# Substitutions in a minibinder against an HTH LysR-type domain-containing protein

A proline in a loop of the target, an HTH LysR-type domain-containing protein, lay among several side chains of a 91-residue minibinder. The binder's third helix supplied most of the interface, helped by its second helix and the preceding loop.

Target sequence: MDGEMFDPVLLRTFLAVADLRSFTRAAGRLGISQPTVSQHVRRLEEAAKRQLVARDTREVRLTDNGDAMAGFARTILTAHAEADRYFSGSAMRGRLRFGAADDLAITTLPRILRHFRQQNPQVNLELTVDQSGPLHRRLKAGQLDLIFIKQNPGTTEGTVVATDELVWMGQEKTGLEPGQPVPLIVYQGPSLSRQITIDALESAGRTWRITCNTREVNGVLAAVRAGLGVAVFPRSLIPTDLIKVTNRFELPELGHVDFTLLSNPSAAREPVDALTTAILARAVTRVP

Starting binder sequence: MSRRLSDEELRELKEEFLEALEEEIEKLEESDGDIYAEYEEFDEIFQEFLDEVDPDDFETRRFLYRGENQFLRAYFRVMYRQMRQRRRRRR

A model of the two together, with the target as the first chain:
Amino acid sequence: MDGEMFDPVLLRTFLAVADLRSFTRAAGRLGISQPTVSQHVRRLEEAAKRQLVARDTREVRLTDNGDAMAGFARTILTAHAEADRYFSGSAMRGRLRFGAADDLAITTLPRILRHFRQQNPQVNLELTVDQSGPLHRRLKAGQLDLIFIKQNPGTTEGTVVATDELVWMGQEKTGLEPGQPVPLIVYQGPSLSRQITIDALESAGRTWRITCNTREVNGVLAAVRAGLGVAVFPRSLIPTDLIKVTNRFELPELGHVDFTLLSNPSAAREPVDALTTAILARAVTRVP
Amino acid sequence: MSRRLSDEELRELKEEFLEALEEEIEKLEESDGDIYAEYEEFDEIFQEFLDEVDPDDFETRRFLYRGENQFLRAYFRVMYRQMRQRRRRRR
Repeated sequence: MDGEMFDPVLLRTFLAVADLRSFTRAAGRLGISQPTVSQHVRRLEEAAKRQLVARDTREVRLTDNGDAMAGFARTILTAHAEADRYFSGSAMRGRLRFGAADDLAITTLPRILRHFRQQNPQVNLELTVDQSGPLHRRLKAGQLDLIFIKQNPGTTEGTVVATDELVWMGQEKTGLEPGQPVPLIVYQGPSLSRQITIDALESAGRTWRITCNTREVNGVLAAVRAGLGVAVFPRSLIPTDLIKVTNRFELPELGHVDFTLLSNPSAAREPVDALTTAILARAVTRVP
Repeated sequence: MSRRLSDEELRELKEEFLEALEEEIEKLEESDGDIYAEYEEFDEIFQEFLDEVDPDDFETRRFLYRGENQFLRAYFRVMYRQMRQRRRRRR
């Protein structure tokens, strides 16, 4: 409640500078003078107590703090636009082509998308559920506007929604005798969890064999429930009838994964930013 | 018909696989286009090698899966690189 309030006028000016990489073009777009654009950016930097725009380059570039502020600015201005639409009686319109990794789509997203649809009934939300590889391909081809996928921690691209622990998932009665190869249930195709699984077992000197190779999360869950083996899964996404078995079988630690949003630069920004904000807000409210 | 390869045949298969893997990784690393198509090409090759190995020869199959995993590491490295380059090329 108490703290620095970032002025939306300053945020809008800063985003124009960030998007256009030019103080002069931002001034033209906003209908204000370039000295005023410079003053707004300086005032925002004073409020943030951080430099947001790098000074000694031939072209405009953001600092790391500038990149963070751009993310916050989109969120804040999206909330302002929502309020304005509510009181003016207008509605956000358009098509939003959204892709999501299948494990996120069946667990995290349904409530978020229901709420988004209720708040934005004039937006035509189209959902594609697939693995990260096909989703990335479609995003690059301009066939999707926004995707929600898993990535290695520490990538600098996209907006990180949450970081989650990767664990070994099994059913309650799963057995594995010492010295027996670990029975693996894995995704077919380019899969980050598959890559991490094999790296971890090889580094630990554990033998393993693939007992199920499936393209979809429901295949993973079915195989685990049938007792065919264990699967690597984000800890927060494990269904209530399945368990973490990492310590039970002395399986190697797997590290973490980021749940990340990536957008098509050519997509209409308002629907993309609104859904991005909705996903980020729900990630904060998810409880252990 | 022989269902299990001799030790010499397995050695030759492993050498051939590593050569194919190196070539496919080089193609992937040089790609500035559709890397999912590169994965599909590699997967066809990989499945042909798997089909030559006895399903119960877990050690040789693990060797092949290790190689696939090396390709997957490269795949994700290139994917992240392409995302970064697209952002920097805007305007």

Every structure and outcome here reflects a computed view of the interface, not a laboratory measurement. Each trial altered the template, meaning the best design up to that point.

## Trial 1: Phe76Ile

Predicted affinity after Phe76Ile stood far below that of the template. In binder helix 3, phenylalanine had rested against target Pro190, Ser191 and Leu192. Isoleucine kept Leu192 and reached Gln195, but the pose shifted, and binder Asn69 lost its hydrogen bond to the Gln195 backbone. The shorter, branched side chain probably could not cover the loop as the ring had.

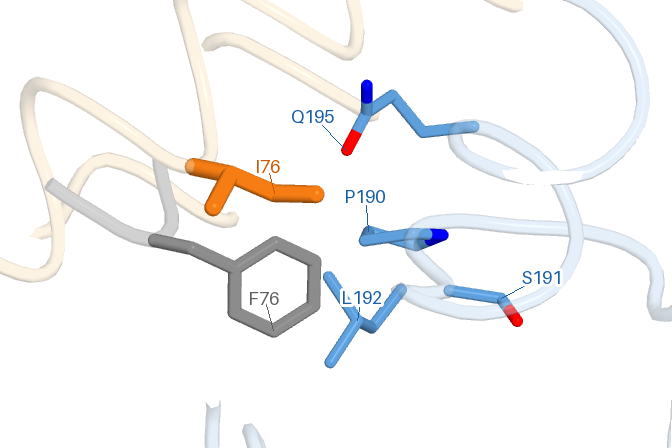
Phe76Ile beside target Pro190, Ser191, Leu192 and Gln195, with the old side chain gray, the new one orange and target residues blue. These views use one predicted model apiece and draw its polar contacts as dashes; the text goes by what most predictions agree on, which may be fewer bonds.

## Trial 2: Gly33Trp

Gly33Trp, placed in the template, left predicted binding about where it was. This binder loop position hydrogen-bonded to target Lys140 through the backbone both before and after, and the large indole found no partner. Glycine stayed.

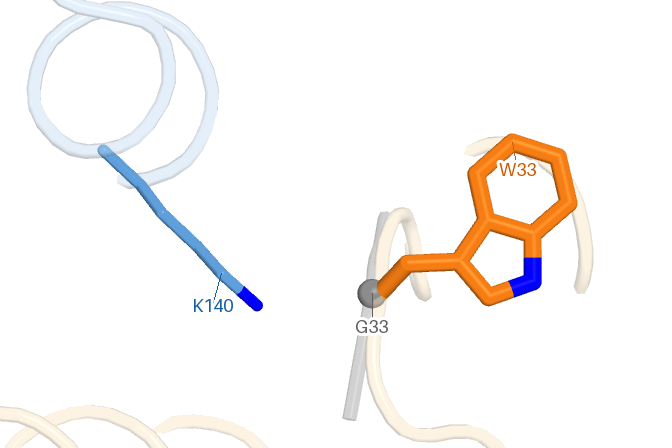
Gly33Trp beside target Lys140.

## Trial 3: Arg66Tyr

With Arg66Tyr, the binder's modelled hold was neither tighter nor looser. Tyrosine in helix 3 still touched target Glu202 but gave up arginine's salt bridge to it, suggesting that this charge pair was dispensable. The template was unchanged.

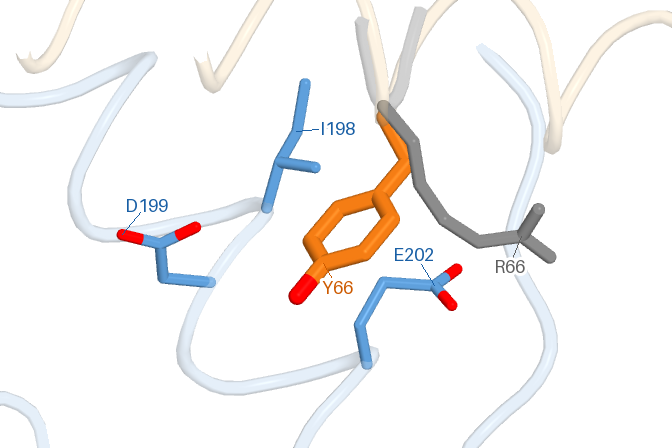
Arg66Tyr near target Ile198, Asp199 and Glu202.

## Trial 4: Tyr39Trp and Tyr80Gln

All told, the Tyr39Trp and Tyr80Gln variant was predicted to bind more strongly, and it became the template. In helix 2, tryptophan lay against target Gly189 and Pro190, as tyrosine had. In helix 3, glutamine kept target Thr155 but lost tyrosine's contact with Gln151 and its hydrogen bond to the Asn152 backbone. The broader indole may have covered the proline loop better, but neither substitution was tested alone.

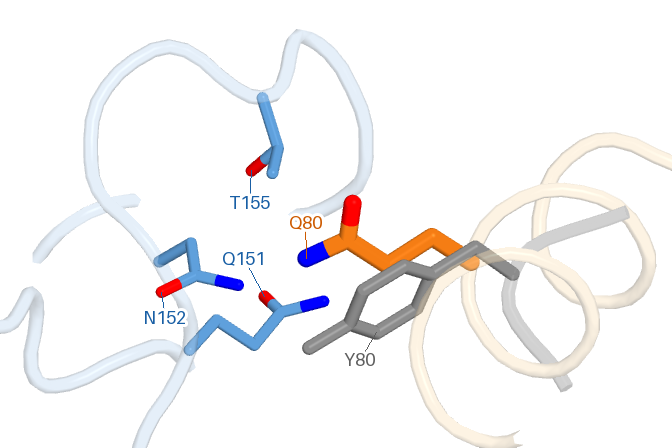
Tyr80Gln near target Gln151, Asn152 and Thr155.

## Trial 5: Tyr36Phe and Phe76Ile

In predicted binding, Tyr36Phe with Phe76Ile made the binder far inferior to the template. Without its hydroxyl, the helix 2 ring kept target Arg137 and Pro190 but lost Gly133 and Pro134. Binder Ile76 again let go of Pro190 and Ser191. Phe76Ile had been very costly alone, so the share owed to Tyr36Phe remained unknown.

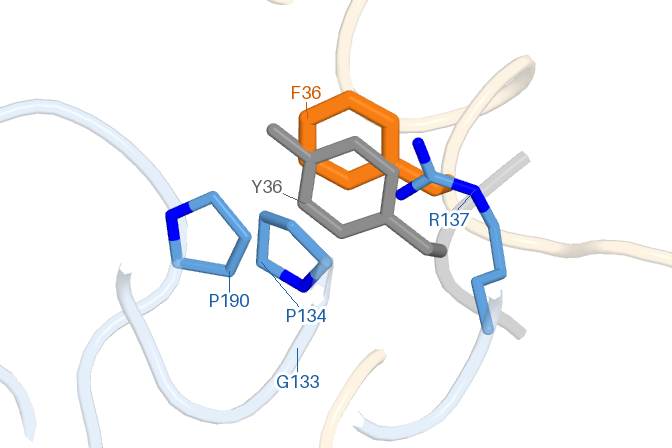
Tyr36Phe beside target Gly133, Pro134, Arg137 and Pro190.

## Trial 6: Phe58Tyr

Taken alone, Phe58Tyr was expected to bind about as tightly as the template and was not kept. Phenylalanine in helix 3 had leaned on target Arg209, whereas tyrosine made no lasting contact. Elsewhere, binder Arg62 traded contact with target Thr207 for a salt bridge to Glu202.

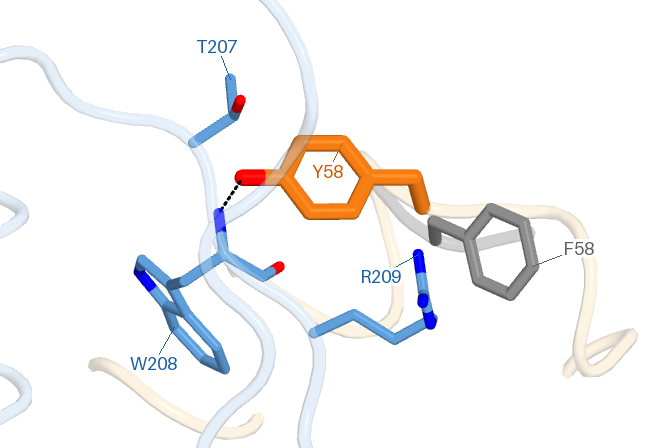
Phe58Tyr near target Thr207, Trp208 and Arg209.

## Trial 7: Phe76His

Computed affinity after Phe76His fell below the template's. Histidine hydrogen-bonded to target Gln195 but left Pro190, Ser191 and Leu192, and binder Asn69 again lost its bond to the target backbone. The smaller, polar ring's new bond apparently did not repay these losses.

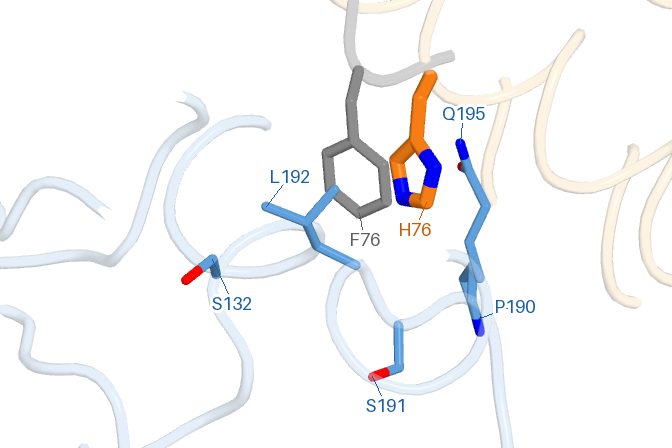
Phe76His with target Pro190, Ser191, Leu192 and Gln195.

## Trial 8: Arg90Glu

Introducing Arg90Glu left modelled binding essentially unchanged. Arginine in the binder's terminal loop had no stable partner, while glutamate formed a salt bridge and a backbone hydrogen bond with target Arg25. Pinning a flexible tail may have cost as much as these bonds returned. Arginine stayed.

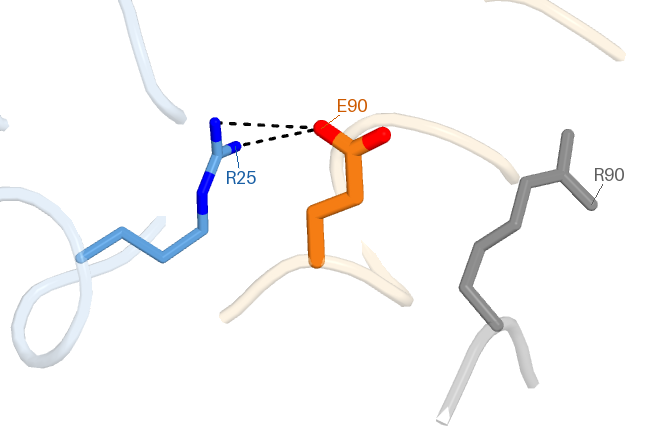
Arg90Glu near target Arg25, with the old binder laid onto the new pose.

## Trial 9: Arg86Met

Arg86Met tightened the binder's predicted hold and entered the template. Late in helix 3, arginine had lacked a persistent contact, whereas methionine settled against target Leu139, Lys140 and Pro265. Its flexible, nonpolar chain plausibly suited the leucine, the proline and the lysine's hydrocarbon stem, while removing a positive charge near that lysine. Among other shifts, binder Ile35 reached target His136, and binder Gln82 lost its hydrogen bond to Lys140.

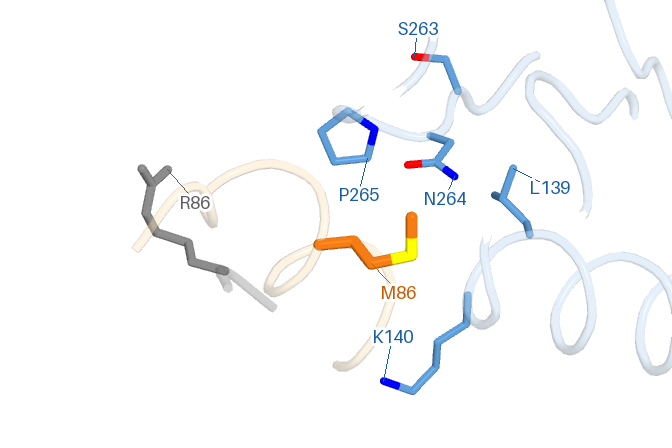
Arg86Met near target Leu139, Lys140 and Pro265, with the old binder laid onto the new pose.

## Trial 10: Phe76His and Met79Gln

Overall, the variant with Phe76His and Met79Gln was predicted to bind much like the template and was set aside. Histidine lost target Pro190 and bonded to Gln195, but this time retained Ser191 and Leu192. One helical turn away, glutamine kept methionine's contact with target His136 and added a hydrogen bond. Either feature might explain why histidine was tolerated here, but the template had also changed since trial 7, so Met79Gln could not be credited alone.

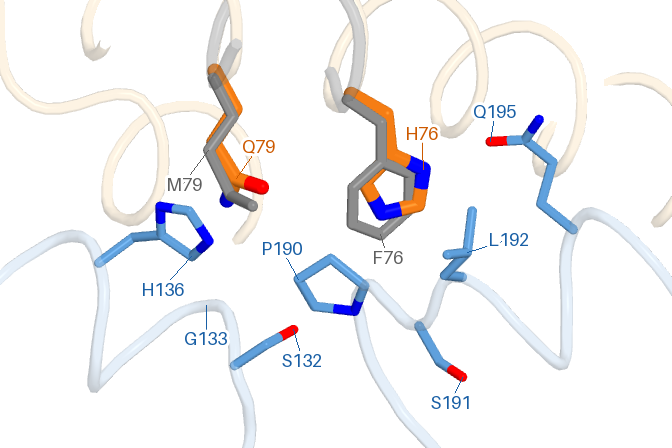
Phe76His and Met79Gln with target His136, Pro190, Ser191, Leu192 and Gln195.

## Trial 11: Met83Tyr and Arg90Gly

For modelled binding, Met83Tyr with Arg90Gly was on par with the template, and neither was retained. In helix 3, tyrosine kept target Glu157 and Leu262, exchanged His136 for Leu139, and hydrogen-bonded to the Ser263 backbone. Glycine in the tail only grazed target Arg25 and Pro265. Gains and losses may have balanced.

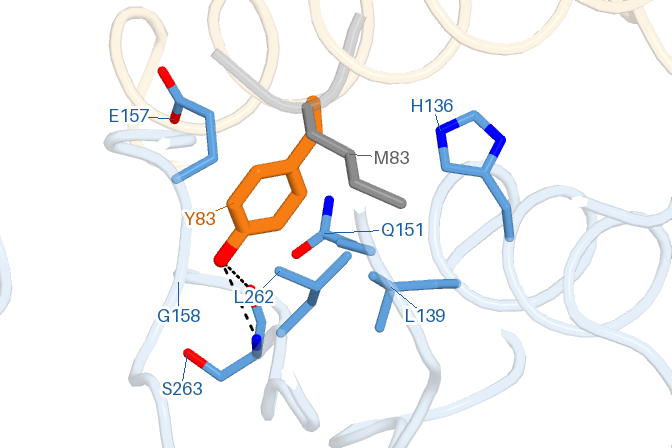
Met83Tyr among target His136, Leu139, Glu157, Leu262 and Ser263.

## Trial 12: Leu72Met and Met79Gln

Taken together, Leu72Met and Met79Gln were expected to give binding about as tight as the template's. In helix 3, Met72 added target Arg194 to leucine's contacts with Pro190 and Gln195, and Gln79 again bonded to target His136. Losses elsewhere, including binder Gln80's hydrogen bond to target Thr155, perhaps offset these additions. Both substitutions were dropped.

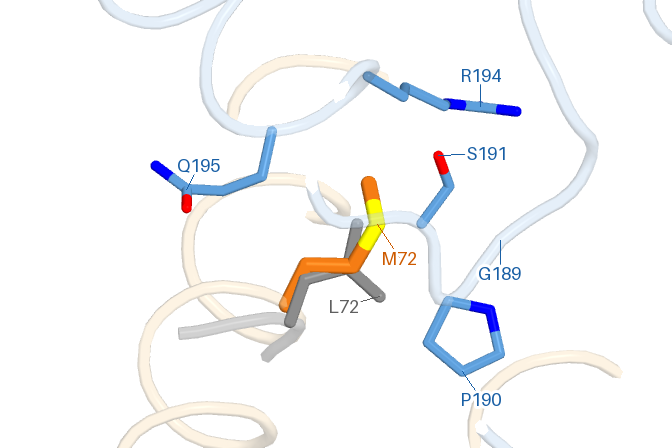
Leu72Met beside target Pro190, Arg194 and Gln195.

## Trial 13: Arg73Asn

Predicted affinity after Arg73Asn stood level with the template's. Asparagine in helix 3 replaced a salt bridge to target Asp199 with hydrogen bonds to Asp199 and Gln195. A neutral polar group seemed to serve as well as a charge, and the template kept arginine.

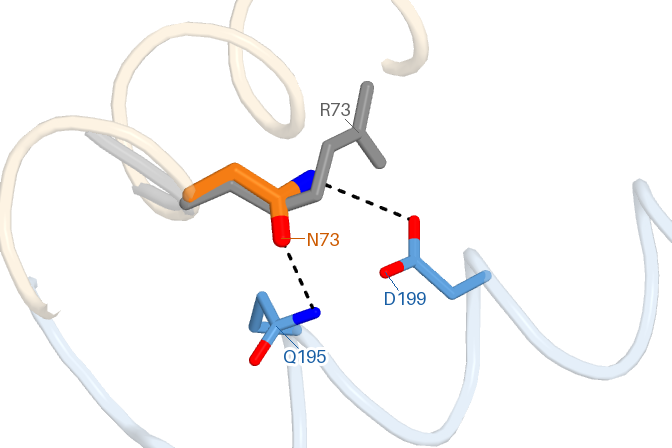
Arg73Asn near target Gln195 and Asp199, with the old binder laid onto the new pose.

## Trial 14: Phe76Thr and Arg84Lys

Phe76Thr and Arg84Lys, placed in the template, shifted predicted binding unfavorably. Threonine bonded to target Gln195 but abandoned Pro190, Ser191 and Leu192. Farther along helix 3, lysine touched target Glu157 just as arginine had. The uncovered loop was the likelier cause, although neither substitution was isolated.

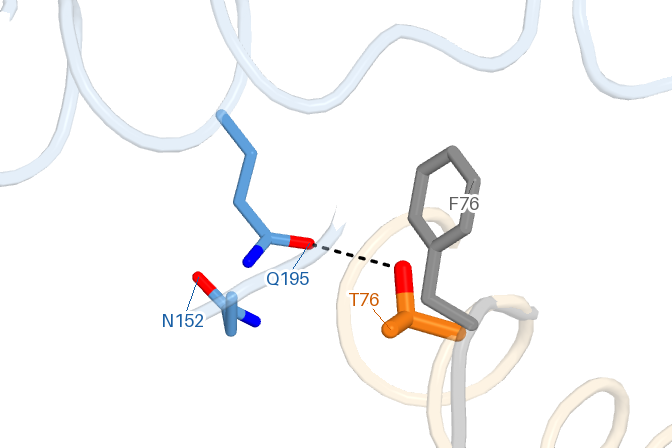
Phe76Thr near target Asn152 and Gln195, with the old binder laid onto the new pose.

## Trial 15: Phe58Tyr

Phe58Tyr, now in the template carrying Met86, neither tightened nor loosened the computed hold and was not adopted. The ring moved from target Arg209 to Thr207 and Trp208, hydrogen-bonding to the latter's backbone. The contacts did not explain why this fared no better than in trial 6.

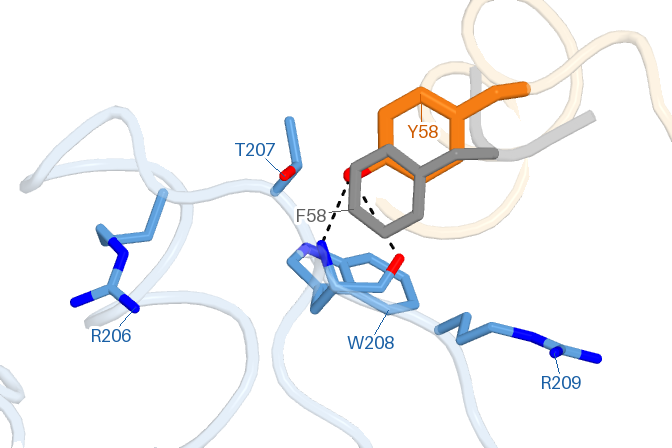
Phe58Tyr near target Arg206, Thr207, Trp208 and Arg209.

## The design with Tyr39Trp, Tyr80Gln and Arg86Met

The best design was the template from trial 9. It was predicted to bind far better than the starting binder, with a confidently modelled interface.

Final binder sequence: MSRRLSDEELRELKEEFLEALEEEIEKLEESDGDIYAEWEEFDEIFQEFLDEVDPDDFETRRFLYRGENQFLRAYFRVMQRQMRQMRRRRR

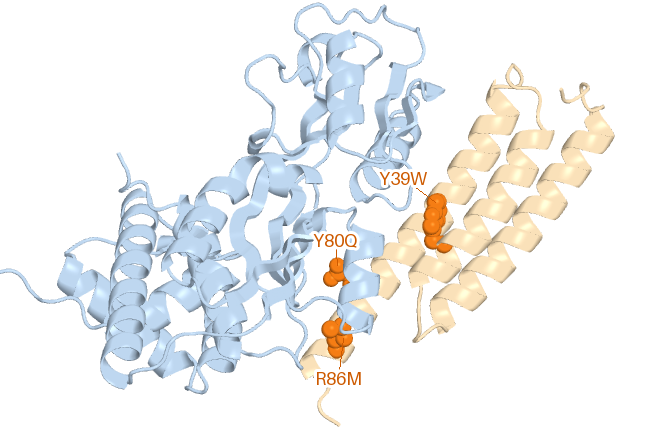
The final complex, with the target pale blue, the binder pale orange and the Tyr39Trp, Tyr80Gln and Arg86Met side chains as orange spheres.

## What the predictions favored

The predictions favored broad rings over the target loop from Gly189 to Leu192, supplied by binder Tyr36, Trp39, Tyr75 and Phe76. Trp39 was tested only together with Gln80, which bonded to target Thr155. At binder position 86, nonpolar methionine was preferred to arginine beside target Leu139, Lys140 and Pro265.

Polar binder residues 62, 66, 68, 69 and 73 faced the target helix bearing Arg194, Gln195, Asp199 and Glu202, although the salt bridge at either 66 or 73 was replaceable. Substitutions at binder positions 33, 58 and 90 brought no predicted gain, even when they added bonds.

The main thing to avoid was a smaller branched or polar side chain at binder position 76. Every replacement lost target Pro190 and binder Asn69's bond to the Gln195 backbone, and only histidine, alongside Gln79 and Met86, held level in predicted binding.